The target was an MPN domain-containing protein from Chloroflexota.

Target sequence: MLKLTLQLHDQINNYAISSYPFEGCGILLGRVENGKNIVTSIFPVPNRWEVEEERRVRFLISDKDMLRAELAAAEQDVDVIGIFHSHPDHPPIASPRDLAWAAWPGYSYLITEVWECRPGISRSWQLLEDRSGFVEEEVEIE

Starting minibinder sequence (79 residues): GLTPVEQKLNPEEIARYRRNKPRYLPHIKMLANDARELGDAETEREARDAYAELDAGRLPINEAIAKAGTFYRRLEAQN

Structure prediction before any mutation:
Amino acid sequence: MLKLTLQLHDQINNYAISSYPFEGCGILLGRVENGKNIVTSIFPVPNRWEVEEERRVRFLISDKDMLRAELAAAEQDVDVIGIFHSHPDHPPIASPRDLAWAAWPGYSYLITEVWECRPGISRSWQLLEDRSGFVEEEVEIE
Amino acid sequence: GLTPVEQKLNPEEIARYRRNKPRYLPHIKMLANDARELGDAETEREARDAYAELDAGRLPINEAIAKAGTFYRRLEAQN
Repeated sequence: MLKLTLQLHDQINNYAISSYPFEGCGILLGRVENGKNIVTSIFPVPNRWEVEEERRVRFLISDKDMLRAELAAAEQDVDVIGIFHSHPDHPPIASPRDLAWAAWPGYSYLITEVWECRPGISRSWQLLEDRSGFVEEEVEIE
Repeated sequence: GLTPVEQKLNPEEIARYRRNKPRYLPHIKMLANDARELGDAETEREARDAYAELDAGRLPINEAIAKAGTFYRRLEAQN
């Protein structure tokens, strides 16, 4: 289960809209409590995918941006608990390309659809322990 | 078995250690390689030592994080 406030969800949506027509991306910072991923802040990062036109359907979070996010989490006495990215003009379903970049079971992979610069729904996914695919998790917005 | 650091931790702290250790090992290795490419032999040595200690389960996770931040800032100052 992924848990976040309405304010944080609005921030994620706004970043996704500002990134359109490209995939926007960032890191979810927070805590794990009773098996729930609780978001306390977000850390947006540039989409580092090298081929600009492919950024409509691909994203890359660099190792250095991930390290920056992890150091920011430590300063706030929290952890990295997941990533978020947007799907411009396609559904918020984890793709084979998303699977290829997934690193850790237990992270939340929050995907927000954006249709013609307007936010749609968000869905969150966790990587199976054997890394064979994703399973959808509940998103609780407070 | 528990690593030396884990022997001193409660179950929640062990879980946090196990989530973070595999993420920080490649970060510290990347910083060691960057230090080598910049000719910063001292930072390279410190980063490779930190990597070995973390890999062996002898470096506490908050200490590993603090070291990674120090290496990162030193190397950024050289760019």

All structures and binding outcomes described here were predicted by computation, and none was measured experimentally.

The E12K variant, set against the starting design, was predicted to be an equivalent binder. Glu12, in binder helix 2, only grazed target Val32, and Lys12 made no steady contact. Elsewhere, binder Tyr72 lost its packing against target Leu67. The charge reversal probably mattered little because the side chain lay at the rim of the interface. The starting design was retained.

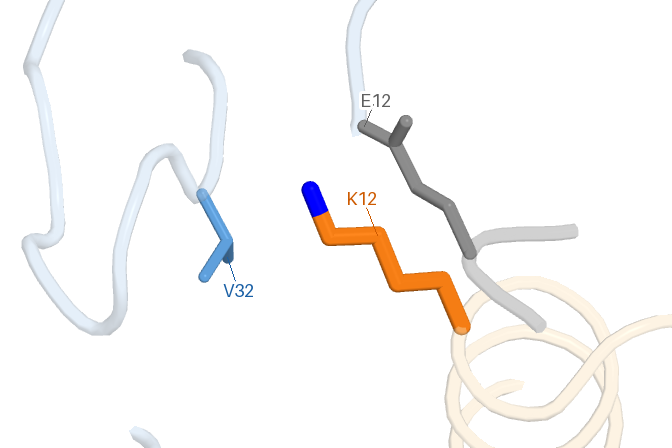
E12K beside target Val32, with the old side chain in gray, the new one in orange and the target residue in blue. Here and below, any dashes link polar atoms that lie close in one sampled model; some don't hold up in repeat predictions, and the text doesn't count them.

For H27Y versus the starting design, the predicted binding advantage went to the variant. His27, in helix 2, lay against target Met66 and Leu67 and formed a hydrogen bond with Glu70. Tyr27 preserved these interactions and also packed against Glu70. The larger ring probably covered more of the target helix while still offering a polar group to the carboxylate. H27Y was carried forward.

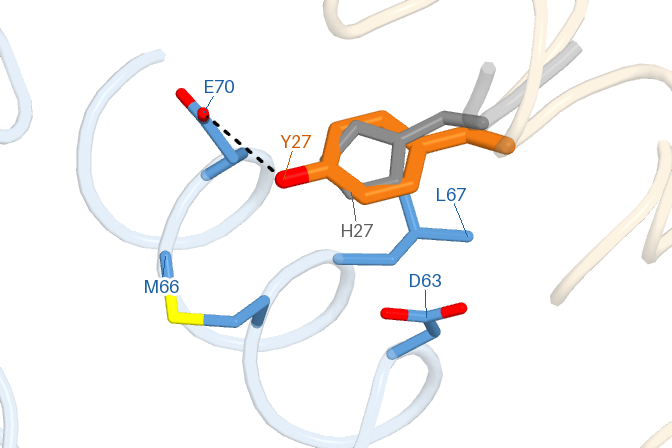
H27Y with target Asp63, Met66, Leu67 and Glu70.

Y24F, added to the H27Y design, was predicted to be strongly affinity-enhancing. The ring at this helix 2 position packed against target Glu70 both before and after the mutation, so the contacts alone did not explain the gain. Tyr24 had formed a hydrogen bond with Glu70 in the starting design but no longer did so once binder Tyr27 was present. Phenylalanine may have preserved the useful packing while avoiding the cost of shielding a hydroxyl from water. H27Y+Y24F became the best design so far.

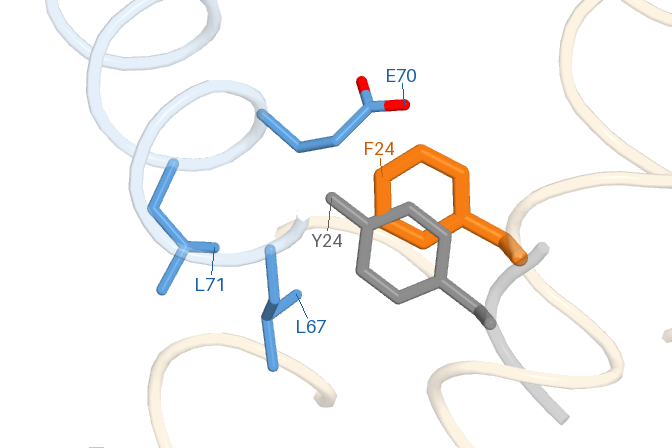
Y24F with target Leu67, Glu70 and Leu71.

The R23M variant was modelled as a weaker binder than the best design so far. Arg23, in helix 2, formed a salt bridge with target Glu70, packed against Trp104 and Tyr107, and made a hydrogen bond to Tyr107. Met23 still lay against both aromatic residues but made neither polar interaction, and the hydrogen bond from binder Tyr27 to Glu70 also disappeared. A flexible nonpolar chain could apparently replace the packing of arginine but not the work of its charged guanidinium group. Arg23 was retained.

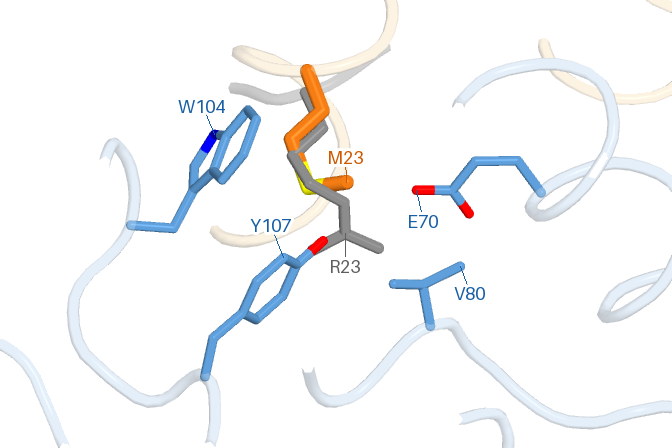
R23M with target Glu70, Val80, Trp104 and Tyr107.

Between L31F and the best design so far, computed binding favored the existing design by a wide margin. Both leucine and phenylalanine at this helix 2 position packed against target Leu67. In the variant, however, target Lys64 lost both its packing with binder Met30 and its salt bridge with binder Asp34. The bulkier, rigid ring may have fitted poorly against Leu67 and displaced this end of the helix. Leu31 was kept.

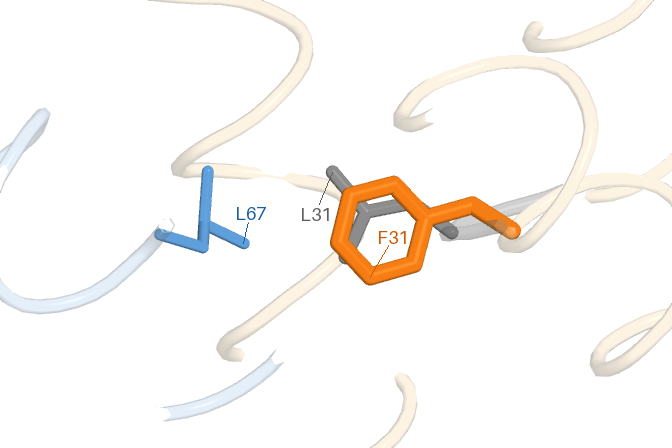
L31F with target Leu67.

R23W was predicted to be strongly affinity-reducing. The variant could not be placed on the target with confidence, so no contacts could be assigned to Trp23. Tryptophan lacks the charge needed for the salt bridge that Arg23 made with target Glu70, and its broad indole ring may also have been hard to accommodate beside target Trp104 and Tyr107. The mutation was discarded.

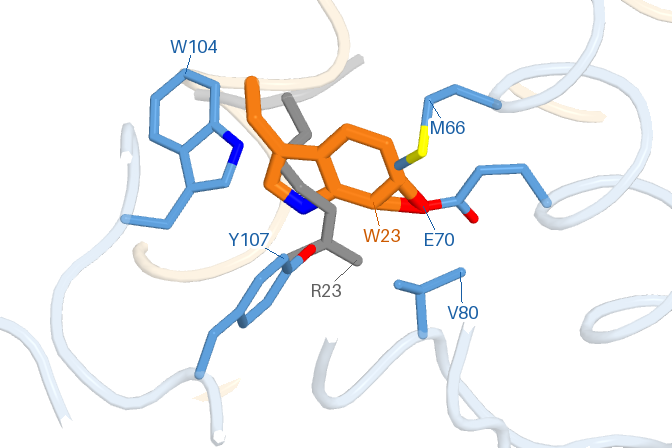
R23W with target Met66, Glu70, Val80, Trp104 and Tyr107.

The R16Y variant, set against the best design so far, was expected to be a much weaker binder. Arg16, in helix 2, packed against target Asp79 and formed a salt bridge with it, whereas Tyr16 made only marginal contact. The packing of binder Arg19 against target Val32 and the hydrogen bond from binder Tyr27 to target Glu70 were also lost. These wider changes suggested that the charge pair helped to position the helix, a role that a neutral aromatic residue could not fill. Arg16 stayed in place.

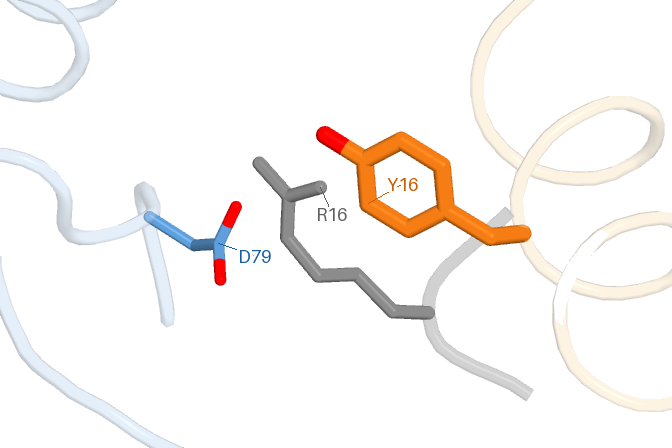
R16Y with target Asp79.

For I65M, the predicted binding advantage lay with the best design so far. Ile65, in helix 4, lightly brushed target Leu71 and Ala74, while Met65 packed against Ala74. The firmer contact did not account for the poorer outcome. One possibility was that the branched isoleucine supported the binder's own helical packing better than the more flexible methionine. The mutation was not carried forward.

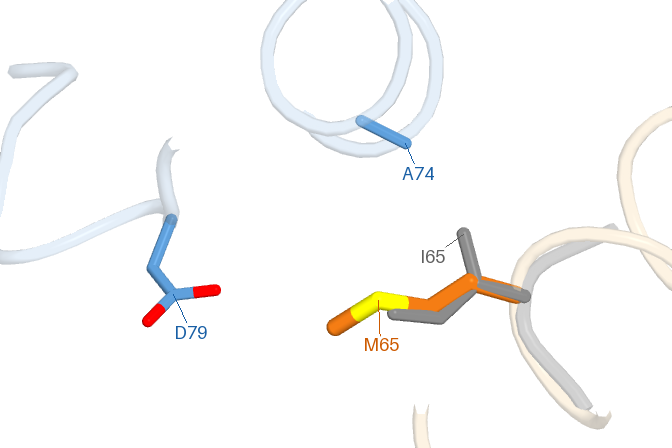
I65M with target Ala74 and Asp79.

R23L was computed to reduce affinity sharply. Leu23 still packed against target Trp104 but had neither the salt bridge with Glu70 nor any of the arginine's contacts with Tyr107. Binder Arg19 also lost its contact with target Val32, and binder Tyr27 lost its hydrogen bond to Glu70. Together with the methionine and tryptophan variants, this suggested that the site favored a long, flexible side chain with a positively charged tip. H27Y+Y24F remained the best design so far.

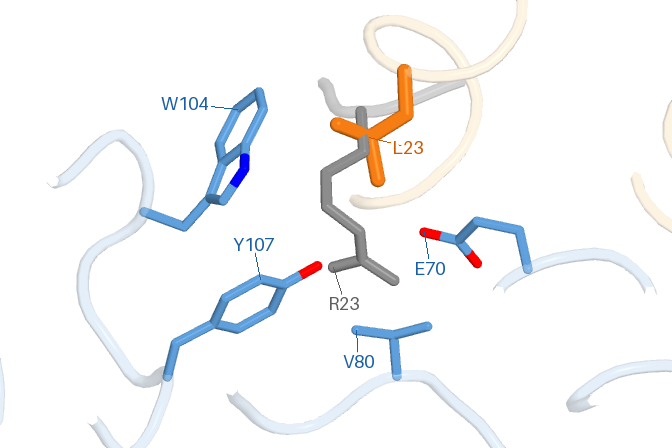
R23L with target Glu70, Val80, Trp104 and Tyr107.

The P26H variant was predicted to bind more strongly than the best design so far. Pro26, in helix 2, had no persistent contact with the target. His26 reached target Asp63, packing against it and forming a hydrogen bond. The gain plausibly came from pairing a hydrogen-bond donor with this acidic residue. Removing proline, which lacks a backbone amide hydrogen, may also have benefited the helix. The mutation was adopted, making H27Y+Y24F+P26H the best design so far.

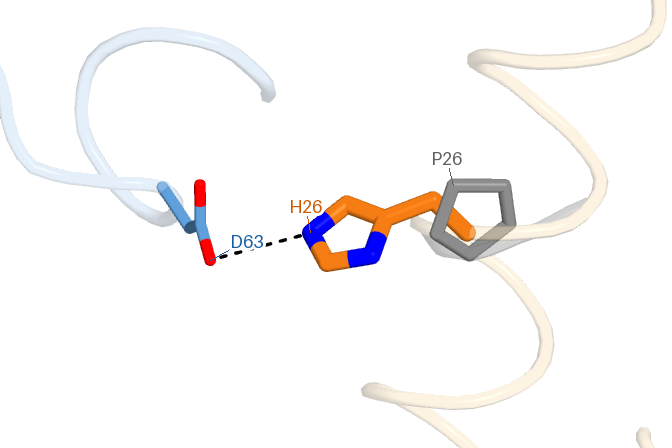
P26H with target Asp63.

E12D versus the best design so far was a tie in predicted binding. In this background, binder Glu12 made only glancing contact with target Glu33 and Asn34. The shorter Asp12 kept the negative charge but had no steady partner on the target. Those peripheral contacts apparently contributed little, and Glu12 was retained.

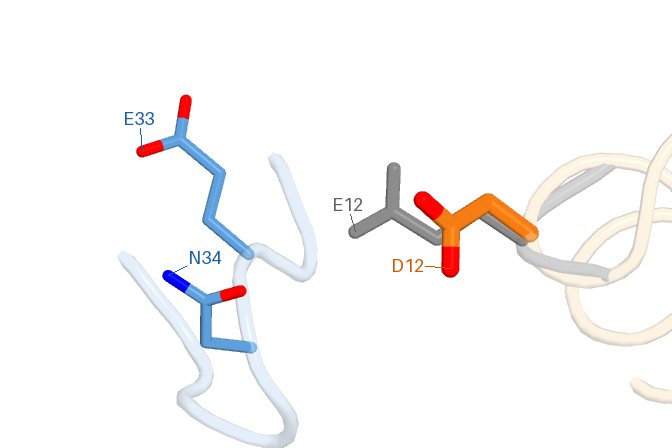
E12D with target Glu33 and Asn34.

Y72P was predicted to be affinity-reducing. Tyr72, in helix 4, packed against target Leu67 and Leu71 and formed a hydrogen bond with Arg68. Pro72 was left with only a slight contact with Leu67. The small proline ring probably left this hydrophobic patch less well covered, and it may also have distorted the binder helix. Tyr72 was kept.

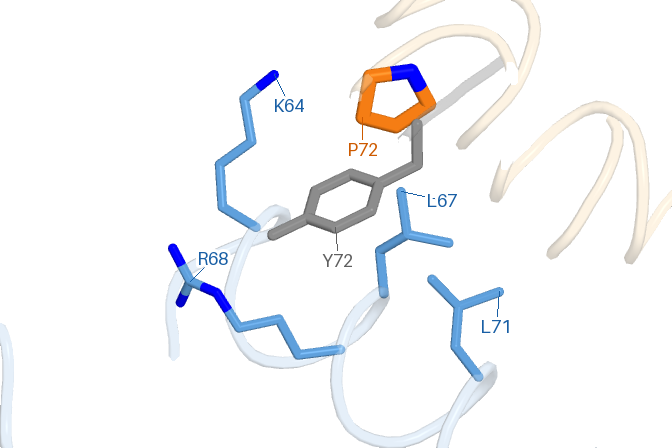
Y72P with target Lys64, Leu67, Arg68 and Leu71.

The E76L variant was modelled as binding about as well as the best design so far. Neither Glu76 nor Leu76, near the end of helix 4, made sustained contact with the target. The added hydrophobic surface presumably brought no benefit because it found nothing on the target to pack against. The mutation was not adopted.

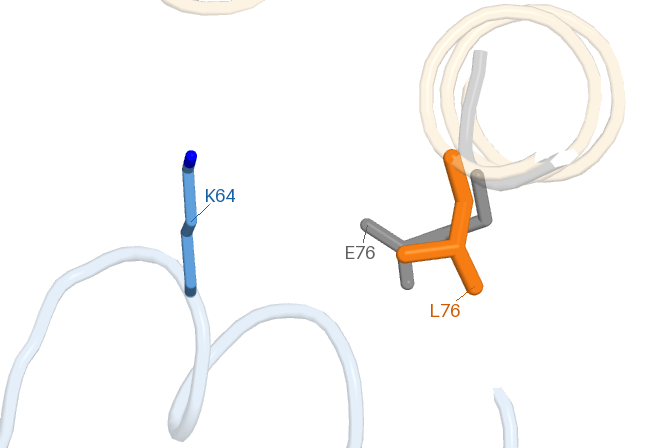
E76L with target Lys64.

Between E12H and the best design so far, computed binding favored neither. The faint contacts of binder Glu12 with target Glu33 and Asn34 were lost, and His12 formed no steady replacement. Lysine, aspartate and histidine had thus all behaved much like glutamate, consistent with a rim position that was insensitive to these changes in charge and shape. Glu12 again stayed.

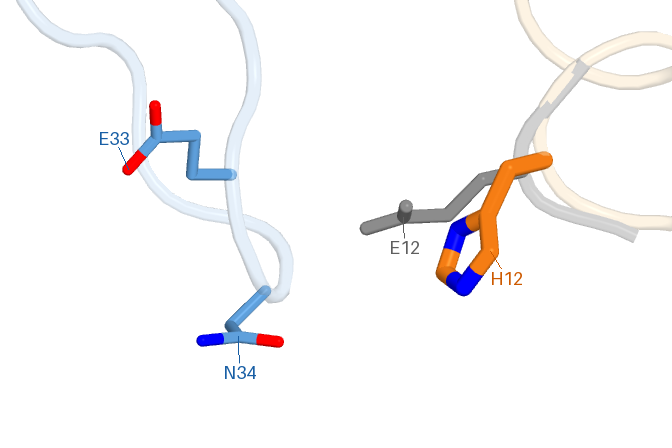
E12H with target Glu33 and Asn34.

F24Y, which restored the starting residue at this helix 2 position, was predicted to lower affinity. Like Phe24, Tyr24 packed against target Glu70, and here it also formed a hydrogen bond with that residue. Phenylalanine was therefore favored in both comparisons, whether or not tyrosine made the bond. Because Glu70 already had polar partners in binder Arg23 and Tyr27, another hydrogen bond may not have repaid the cost of removing water from the hydroxyl. Phe24 was retained.

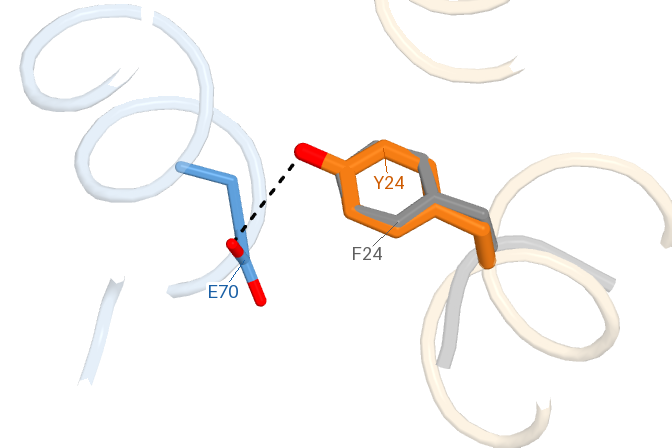
F24Y with target Glu70.

The H26Y variant, set against the best design so far, was expected to be an equivalent binder. Tyr26 reproduced both the packing and the hydrogen bond that His26 made with target Asp63. Despite their different sizes, both side chains combine a flat ring with a hydrogen-bond donor, which probably explained why either suited this position. His26 was kept.

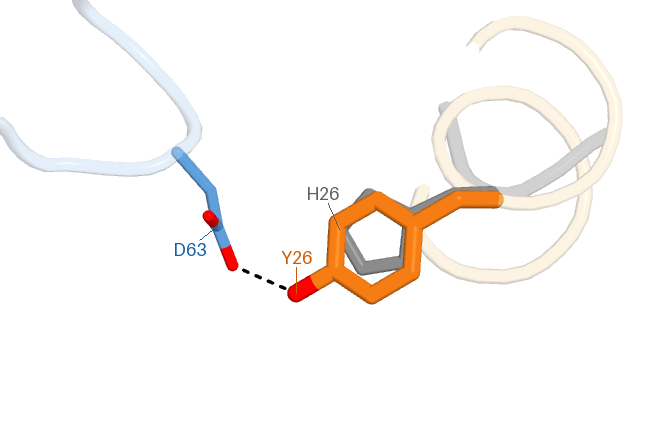
H26Y with target Asp63.

The best design overall was H27Y+Y24F+P26H. It was predicted to bind far better than the starting design, and its interface was modelled with confidence.

Final sequence: GLTPVEQKLNPEEIARYRRNKPRFLHYIKMLANDARELGDAETEREARDAYAELDAGRLPINEAIAKAGTFYRRLEAQN

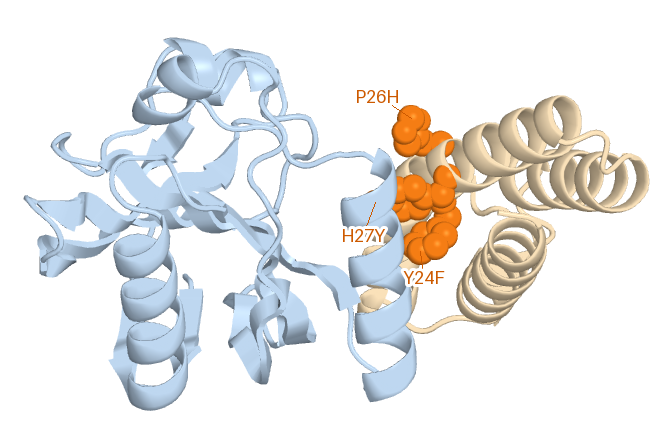
The whole final complex, with the target in pale blue, the binder in pale orange and the side chains changed by H27Y+Y24F+P26H as orange spheres.

Taken together, the predictions favored a binder that laid helix 2 along the target surface running from Asp63 to Glu70 and secured it with two arginines. Binder Arg16 paired with target Asp79, while binder Arg23 paired with target Glu70 and lay against Trp104 and Tyr107. Around Glu70, the preferred binder residues were a nonpolar phenylalanine at position 24 and a hydrogen-bonding tyrosine at position 27, which also covered target Met66 and Leu67. Binder position 26 favored a ring able to form a hydrogen bond with target Asp63, either histidine or tyrosine. The hydrophobic patch at target Leu67 and Leu71 was served by leucine at binder position 31 and tyrosine at position 72. Binder Arg19, Pro22 and Met30 added packing against target Val32, Trp104 and Asp63, respectively, although these positions were not varied.

The predictions disfavored uncharged replacements for Arg16 or Arg23, a hydroxyl on the ring at position 24, a bulky phenylalanine at 31, methionine at 65 and proline at 26 or 72. The mutations tested at peripheral positions 12 and 76 made little difference. An added contact did not by itself improve predicted binding, and the favored designs kept both arginine salt bridges while matching side-chain size and polarity to the neighboring target surface.